What can a binder do with a phenylalanine that sits on a strand, with greasy neighbors on one side and charged residues close by? That is the puzzle posed by one face of a PD(D/E)XK endonuclease domain-containing protein from Staphylococcaceae, a member of a broad family of nuclease folds. Here is the target, followed by the 72-residue minibinder that serves as the starting point.

Target sequence: MASYQTSKGTTSELIAQELLTSKGFSVHTPISDESYDLIAHENGTRVSFRVQVKTLQVRTDRENALVVKAVKSNGRPYTVDEVDYILAVDLDNTTGYLVENTGQKEYWSKDYETAERKWSKLSFGTNEYGDVV
Starting binder: MSAAERRRARERRAAIRDFFKLLNLVSPREEEQVRRAFFRALEENEEAREAAARFGRWLRENGIRLRKHRRQ

The predicted pose of the binder on its target:
Amino acid sequence: MASYQTSKGTTSELIAQELLTSKGFSVHTPISDESYDLIAHENGTRVSFRVQVKTLQVRTDRENALVVKAVKSNGRPYTVDEVDYILAVDLDNTTGYLVENTGQKEYWSKDYETAERKWSKLSFGTNEYGDVV
Amino acid sequence: MSAAERRRARERRAAIRDFFKLLNLVSPREEEQVRRAFFRALEENEEAREAAARFGRWLRENGIRLRKHRRQ
Repeated sequence: MASYQTSKGTTSELIAQELLTSKGFSVHTPISDESYDLIAHENGTRVSFRVQVKTLQVRTDRENALVVKAVKSNGRPYTVDEVDYILAVDLDNTTGYLVENTGQKEYWSKDYETAERKWSKLSFGTNEYGDVV
Repeated sequence: MSAAERRRARERRAAIRDFFKLLNLVSPREEEQVRRAFFRALEENEEAREAAARFGRWLRENGIRLRKHRRQ
């Protein structure tokens, strides 16, 4: 029986795959046990990057600050040799933030405006020019 | 991995991050075209600075101007 937290993680992984696919990448999940959840690959090239997916958390006890908890089940961070990016999925807005992995356990942002400046926001085909259909 | 290789990997990750930020500044019609050009430049160049310069030239040659997103 899936827990509420397990269901959020599964939903975040699906949204992450759809976000990356909507940006034109091929998304690949590993067969073997790896520290990353997926590989995003640019077709026709050798370029790819390894992505660990996490659910973005809003800390209501910290003035709604945003946190990405990038730890393995053993409490250790993901090393830069095993994961290139953390894709933090915002379940409430169906968006994601691409956070460069620097080996930290947590990445914090004061608010969404700050997160958009220091991380890379992904959304389904939307930009502020009004080109959304 | 040597220190130089680690530096190049960090720069490449930063370049990809910055590319996703820039992707939000082009029209949807241009997204696939810009993406392909960027990642070809990355594949062809060992240094992110060289890839970025080649990508920048490609944008200019193709008349694509990036506009910064502004919240009002």

The phenylalanine is the target's F49. Near it lie F25, L98 and L122, all hydrophobic, while E42 and E100 bring negative charge and K23 and R46 bring positive charge. Every structure and every binding effect described here is calculated; none has been measured. Each variant alters the current lead, and replaces it only if it is predicted to bind better. The starting binder has no reliable predicted placement on the target, so at first there are no contacts to reason from.

What if the binder's R35, in helix 2, keeps its positive charge but changes its shape, R35->K? The result is a predicted loss, and the starting binder remains the current lead. Neither version can be placed reliably on the target, so the contacts cannot say why.

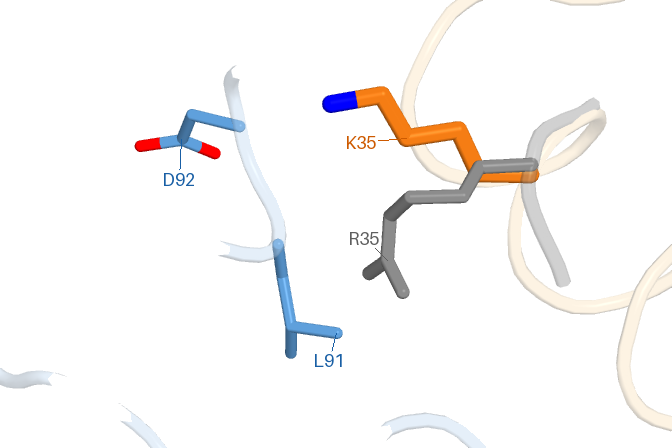
R35->K in close-up, with the old side chain in gray, the new one in orange and the target's L91 and D92 in blue; the old binder is laid onto the new pose. Only one of the repeated predictions is pictured each time, with dashes for its possible hydrogen bonds; the text follows the consensus of the predictions, so the two can differ.

Now take L23, in helix 1. Does a larger, aromatic side chain serve better there, L23->F? Predicted affinity falls, and the mutation is dropped. Both residues are hydrophobic, so the change is mainly one of size and shape, but with no dependable placement before or after, the cause stays open.

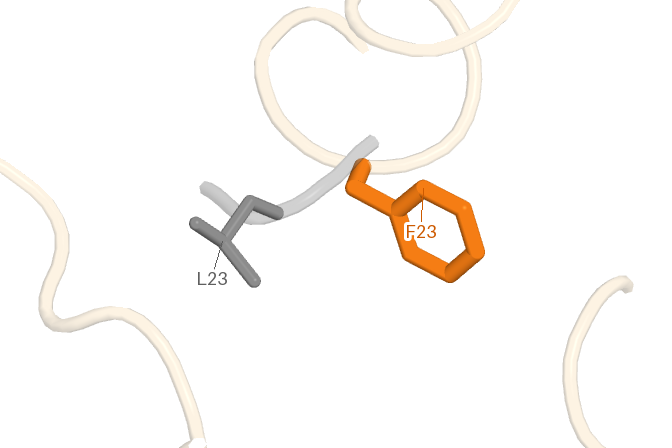
L23->F, with the old binder laid onto the new pose; no target residue is close enough to be drawn.

Helix 1 begins with a run of arginines. Can one of them give way to a small, neutral residue, R10->T? This mutation is predicted to be harmful, so R10 stays. It removes a positive charge and much of the side chain's length, yet no trustworthy contact shows which of these matters, if either does.

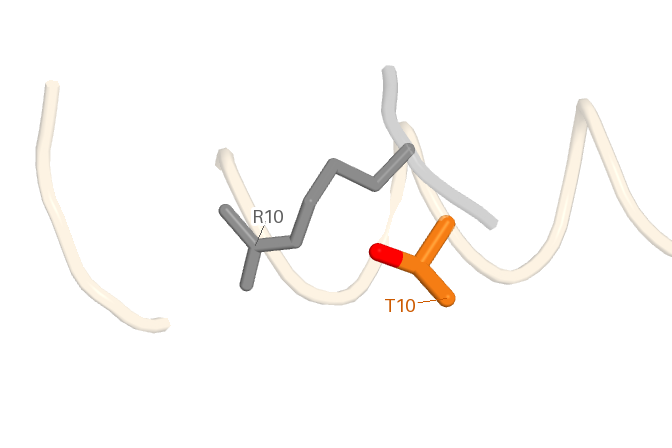
R10->T, with the old binder laid onto the new pose; no target residue is close enough to be drawn.

And R36, next door to R35 in helix 2: what if its charge is exchanged for a hydrophobic side chain, R36->L? The variant is expected to reduce affinity, and the current lead is unchanged. The binder's position on the target is still unsettled, so the loss has no visible explanation.

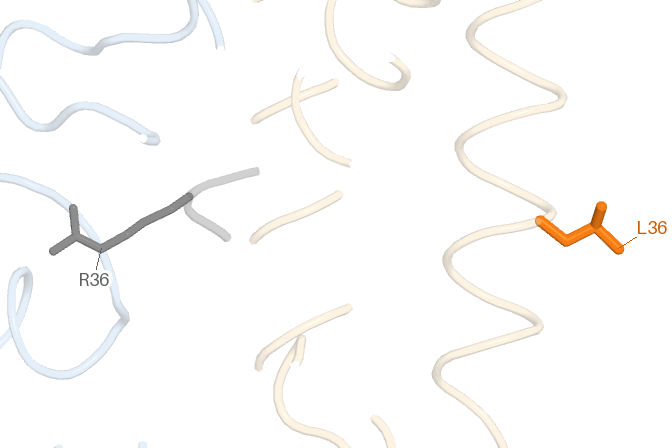
R36->L, with the old binder laid onto the new pose; no target residue is close enough to be drawn.

What about F20, an aromatic residue in helix 1, if it becomes polar but uncharged, F20->Q? The change is predicted to be damaging and is not kept. Glutamine gives up the aromatic ring and much of the hydrophobic character. What that ring might touch cannot yet be said, because no firm pose exists.

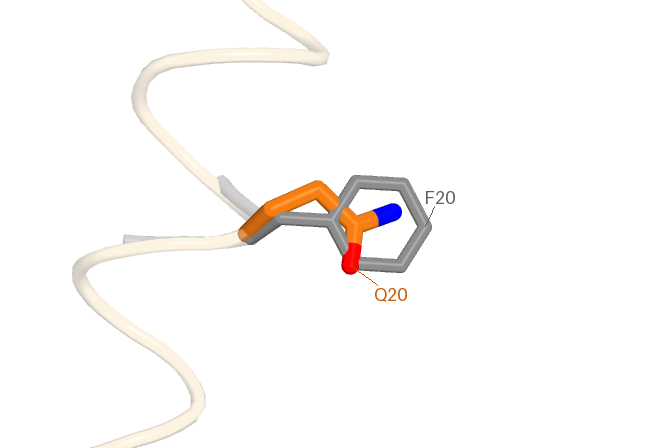
F20->Q, with the old binder laid onto the new pose; no target residue is close enough to be drawn.

Back at R35, would a ring that is only sometimes charged do the job, R35->H? Again there is a predicted loss, and arginine remains. Histidine is shorter and is often neutral near physiological pH. Lysine, which keeps the charge, also fared worse here, but the contacts are still silent on both.

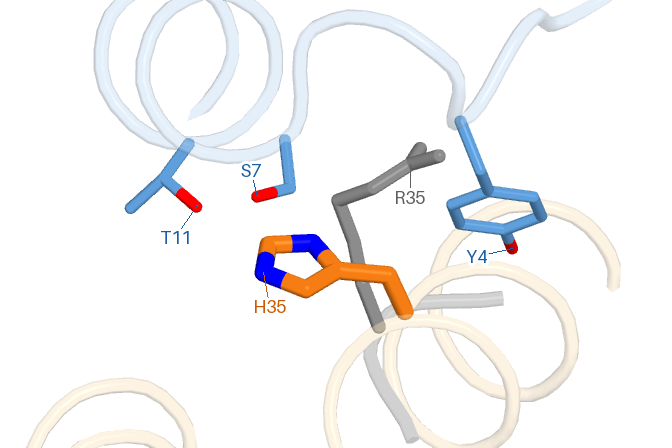
R35->H, with the old binder laid onto the new pose and the target's Y4, S7 and T11 drawn.

If leucine removes the charge at R36, what does aspartate do by reversing it, R36->D? Predicted affinity falls once more, and R36 is retained. Two very different replacements have now done worse than arginine at this position, though without a reliable placement neither result can be tied to a partner on the target.

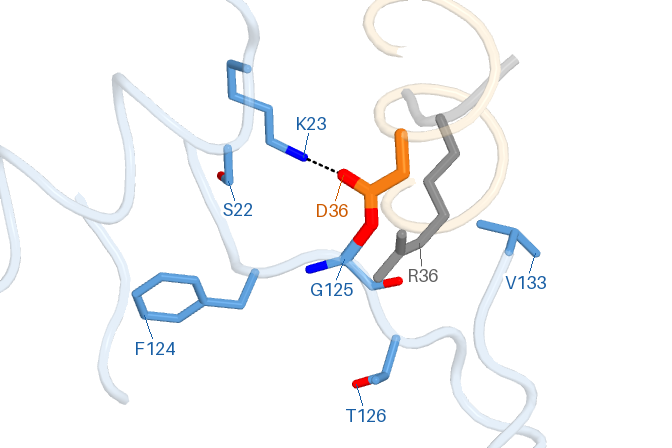
R36->D, with the old binder laid onto the new pose and the target's S22, K23, F124, G125, T126 and V133 drawn.

N24 lies near the end of helix 1. Should its polar amide become a branched hydrophobic group, N24->I? The mutation is predicted to be harmful, and asparagine stays. Isoleucine cannot hydrogen-bond through its side chain as asparagine can, but whether that ability is used here is not yet visible.

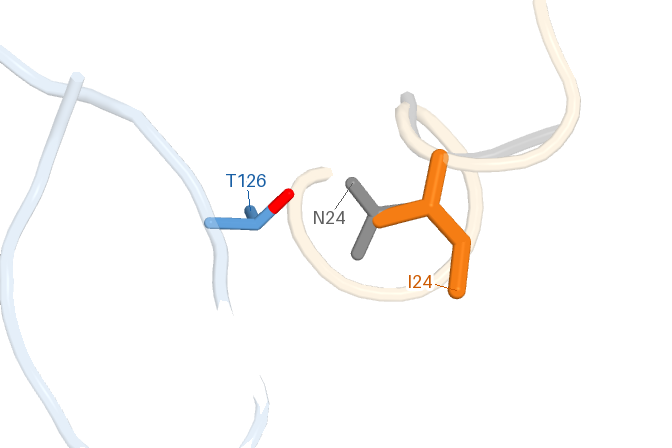
N24->I, with the old binder laid onto the new pose and the target's T126 drawn.

Helix 2 opens with three glutamates in a row. What follows if the first becomes histidine, E30->H? The outcome is a large predicted gain, and this variant becomes the current lead. The binder now has a confident predicted placement, yet H30 itself makes no lasting contact with the target. The benefit is therefore probably indirect, perhaps from easing the crowding of negative charge, though the contacts cannot confirm it.

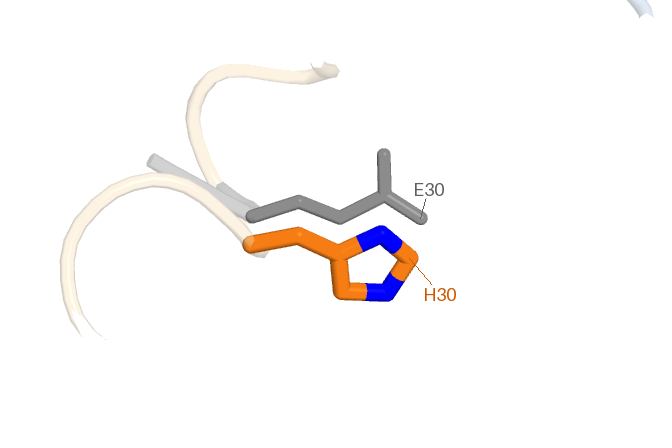
E30->H in close-up; no target residue is close enough to be drawn.

With a placement to read, F20 can be asked about again. What if it carries a positive charge, F20->K? This is predicted to be strongly damaging, and the current lead keeps its phenylalanine. F20 packs against the target's F25, F49, L98 and L122; with lysine, the confident placement disappears. A likely reason is that a charged side chain is poorly suited to such a hydrophobic pocket. Glutamine, also polar, did worse here too.

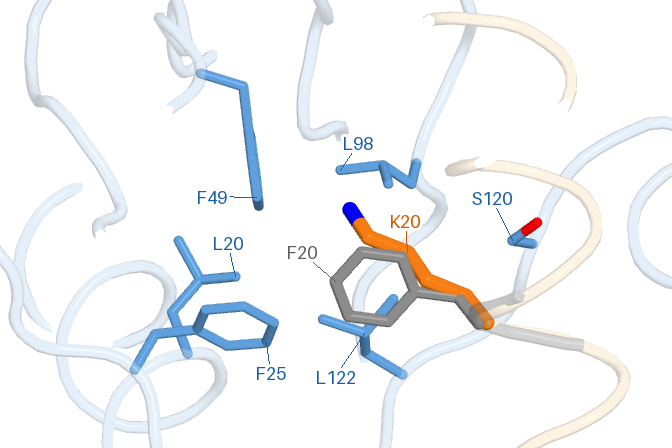
F20->K, with the variant laid onto the earlier design's pose and the target's L20, F25, F49, L98, S120 and L122 drawn.

R29 stands at the start of helix 2. Can a large aromatic residue take its place, R29->W? Predicted affinity falls sharply, and the mutation is rejected. In the current lead, R29 hydrogen-bonds to the target's Y129; in the variant, no dependable pose remains. Tryptophan's bulky, uncharged side chain is probably a poor stand-in for a long, flexible, charged one.

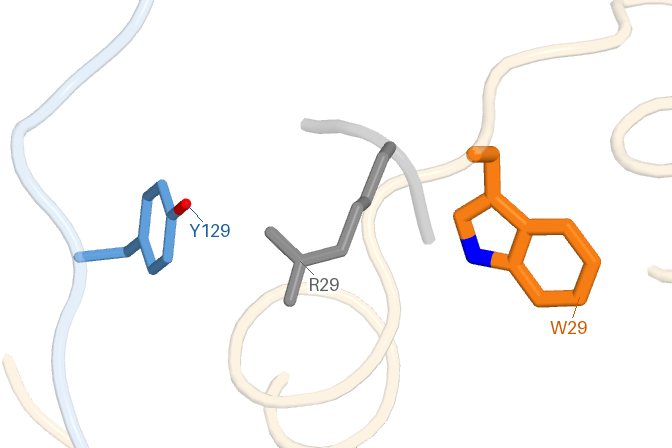
R29->W, with the variant laid onto the earlier design's pose and the target's Y129 drawn.

Isoleucine did not suit position 24. Does a long side chain that can hydrogen-bond do better, N24->R? It is expected to reduce affinity greatly, so N24 remains. The asparagine side chain hydrogen-bonds to the backbone of the target's K121, and the variant has no reliable placement in which to keep that bond. The position seems to want a polar group that is also compact: isoleucine lacks the polarity, and arginine is much larger.

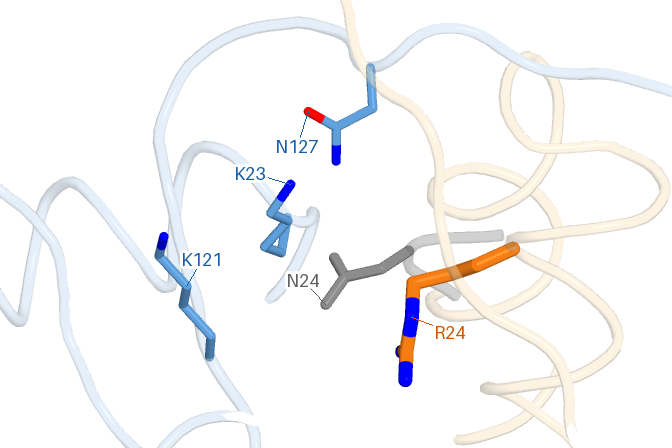
N24->R, with the variant laid onto the earlier design's pose and the target's K23, K121 and N127 drawn.

R35->K was tried on the starting binder. Does the same mutation fare differently in the current lead? No: it is now a large predicted loss, and arginine is kept. This time its work can be seen. The R35 side chain hydrogen-bonds to the backbone of the target's K23, forms a salt bridge with E42, and packs against G24, F25 and E42. Lysine keeps the charge, but its smaller head group probably cannot serve as many partners at once, and the confident pose is lost.

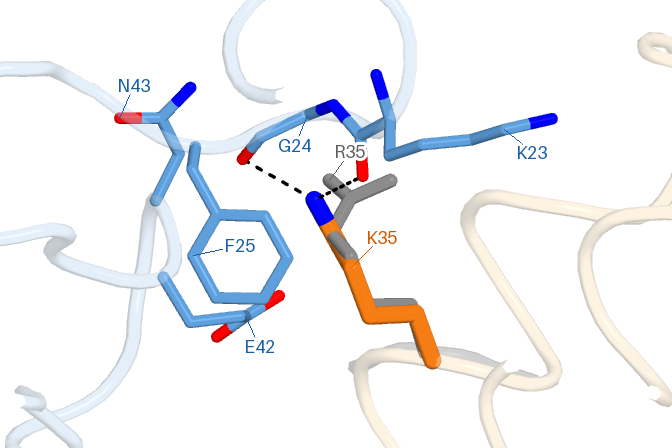
R35->K in the later lead, with the target's K23, G24, F25, E42 and N43 drawn.

Further along helix 2 sits E43. What if its charge is reversed, E43->R? The change is predicted to be highly damaging, and glutamate stays. E43 forms a salt bridge with the target's R46, hydrogen-bonds to that residue's backbone, and packs on T45 and R46. Arginine would place positive charge near positive charge, which likely helps explain why no firm placement survives.

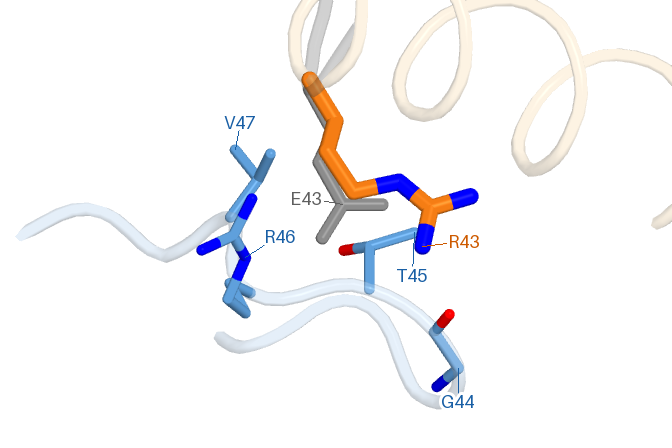
E43->R, with the variant laid onto the earlier design's pose and the target's G44, T45, R46 and V47 drawn.

Between the first two helices is a loop holding S27. Is there room for a very large side chain, S27->W? A large predicted loss follows, and serine is retained. The small S27 packs against the target's Y129, and the variant's placement is no longer dependable. Tryptophan's size is the probable difficulty, since it must fit where a much smaller residue sat.

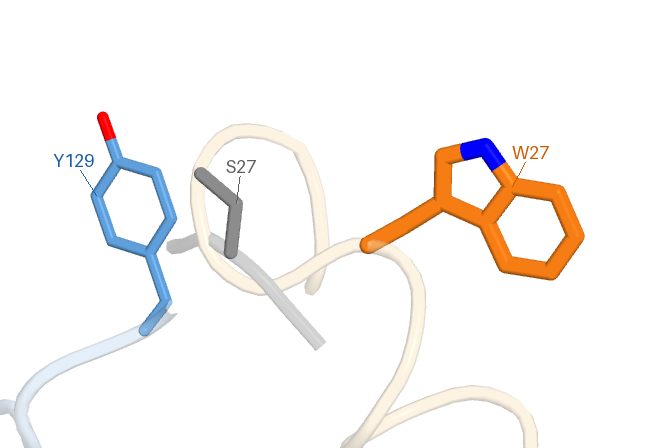
S27->W, with the variant laid onto the earlier design's pose and the target's Y129 drawn.

The binder's tail is rich in positive charge. What if one lysine there turns negative, K68->E? The mutation is predicted to be advantageous, a plain gain, and the variant becomes the current lead, now carrying both H30 and E68. K68 had packed on V133, the last target residue shown, while E68 makes no lasting contact. The lost contact cannot explain the improvement; less repulsion among the tail's own positive charges is one possibility.

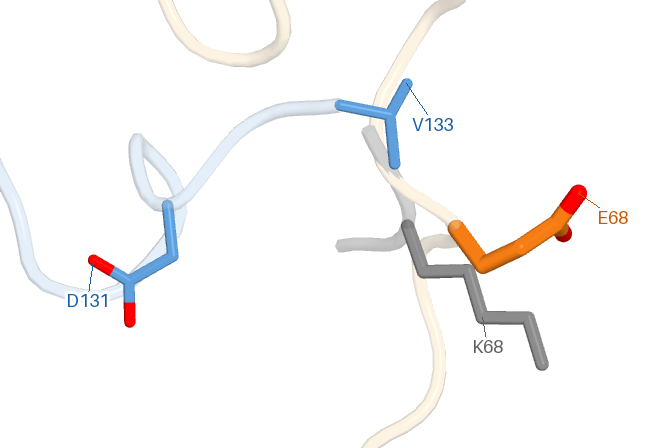
K68->E in close-up, with the target's D131 and V133 drawn.

Reversing the charge at E43 did not help. What about a neutral aromatic residue, E43->Y? Predicted affinity drops steeply, and glutamate stays. In this lead, E43 packs on the target's T45, R46 and V47, hydrogen-bonds to the backbone of R46, and forms a salt bridge with its side chain. Tyrosine has a hydroxyl but no negative charge, and neither does arginine, so that missing charge is a likely common cause.

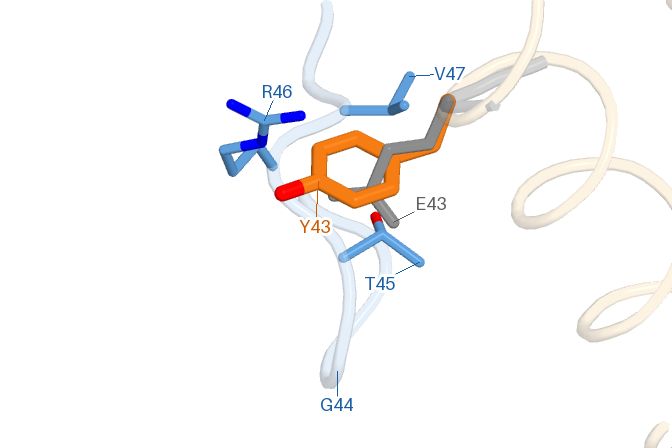
E43->Y, with the variant laid onto the earlier design's pose and the target's G44, T45, R46 and V47 drawn.

Q33 is also in helix 2. Does trimming it to a small side chain matter, Q33->A? It is predicted to be helpful, again a plain gain, and A33 joins H30 and E68 in the current lead. Neither glutamine nor alanine makes a lasting contact with the target. The effect is probably indirect, and alanine's well-known preference for helices may contribute.

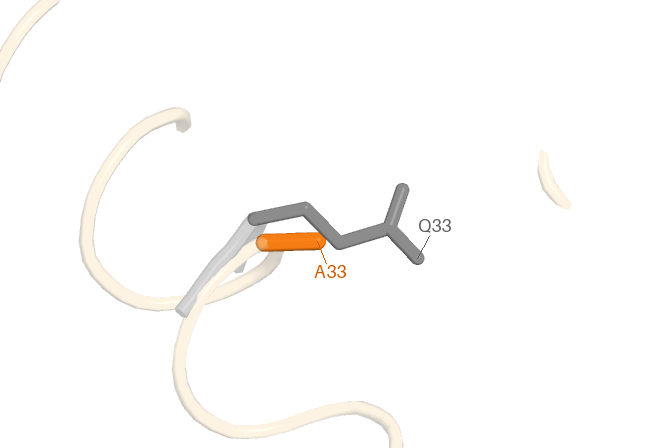
Q33->A in close-up; no target residue is close enough to be drawn.

Finally, K21 in helix 1 is positively charged. Is arginine an equal substitute, K21->R? It is predicted to be strongly harmful, and lysine stays. Both side chains hydrogen-bond to the backbone of the target's R117 and pack on S120, but K21 also packs on W119, and R21 does not. Elsewhere, the backbone of the binder's V26 gains a hydrogen bond to N127, without rescuing the variant. The lost W119 packing may contribute, though it seems a small change for so large a drop.

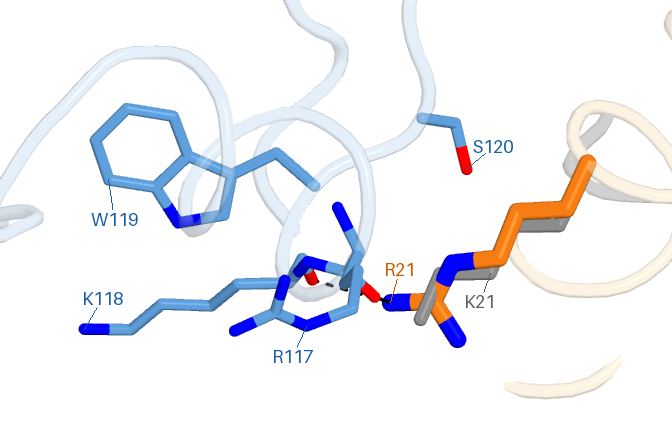
K21->R in close-up, with the target's R117, K118, W119 and S120 drawn.

The overall best is therefore the binder carrying E30->H, K68->E and Q33->A, with a large predicted gain over the start.

Final binder: MSAAERRRARERRAAIRDFFKLLNLVSPRHEEAVRRAFFRALEENEEAREAAARFGRWLRENGIRLREHRRQ

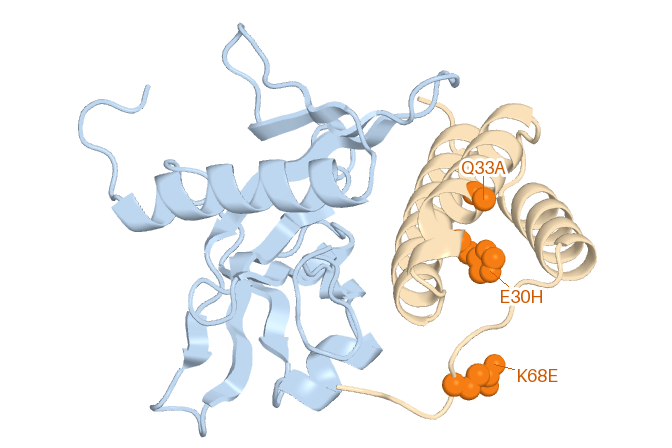
The whole final complex, with the target in pale blue, the binder in pale orange and the side chains that differ from the start as orange spheres.

So what does this target want from a binder? The predictions favor two helices that share the work around F49. From helix 1, F20 fills the hydrophobic pocket of F25, F49, L98 and L122, and I16 packs on F49 and Y85. From helix 2, F39 adds packing on F25, E42, V47 and F49. Position 20 favors an aromatic, hydrophobic side chain over the polar or charged ones tried; I16 and F39 were never varied, so their importance is inferred from contacts alone.

Around that core, the charges need to match. R35 answers the target's E42, and neither lysine nor histidine replaces it well. R17 pairs with E100, and R13 packs beside D84, Y85 and E100, although neither arginine was tested. E43 hydrogen-bonds to the backbone of R46 in the final pose, where its earlier salt bridge is no longer seen; still, both replacements without a negative charge are predicted to do far worse.

At the edges, fit counts as much as charge. Position 24 favors a compact polar side chain that reaches the backbone of K121, and position 21 favors lysine over even the closely related arginine. Tryptophan is best avoided at positions 27 and 29, though their contacts with Y129 do not appear in the final pose.

And the three mutations that were kept? None of the new side chains holds on to the target. They suggest that residues away from the contacts are worth varying too, while the side chains that already fit F49 and its neighbors are best left alone.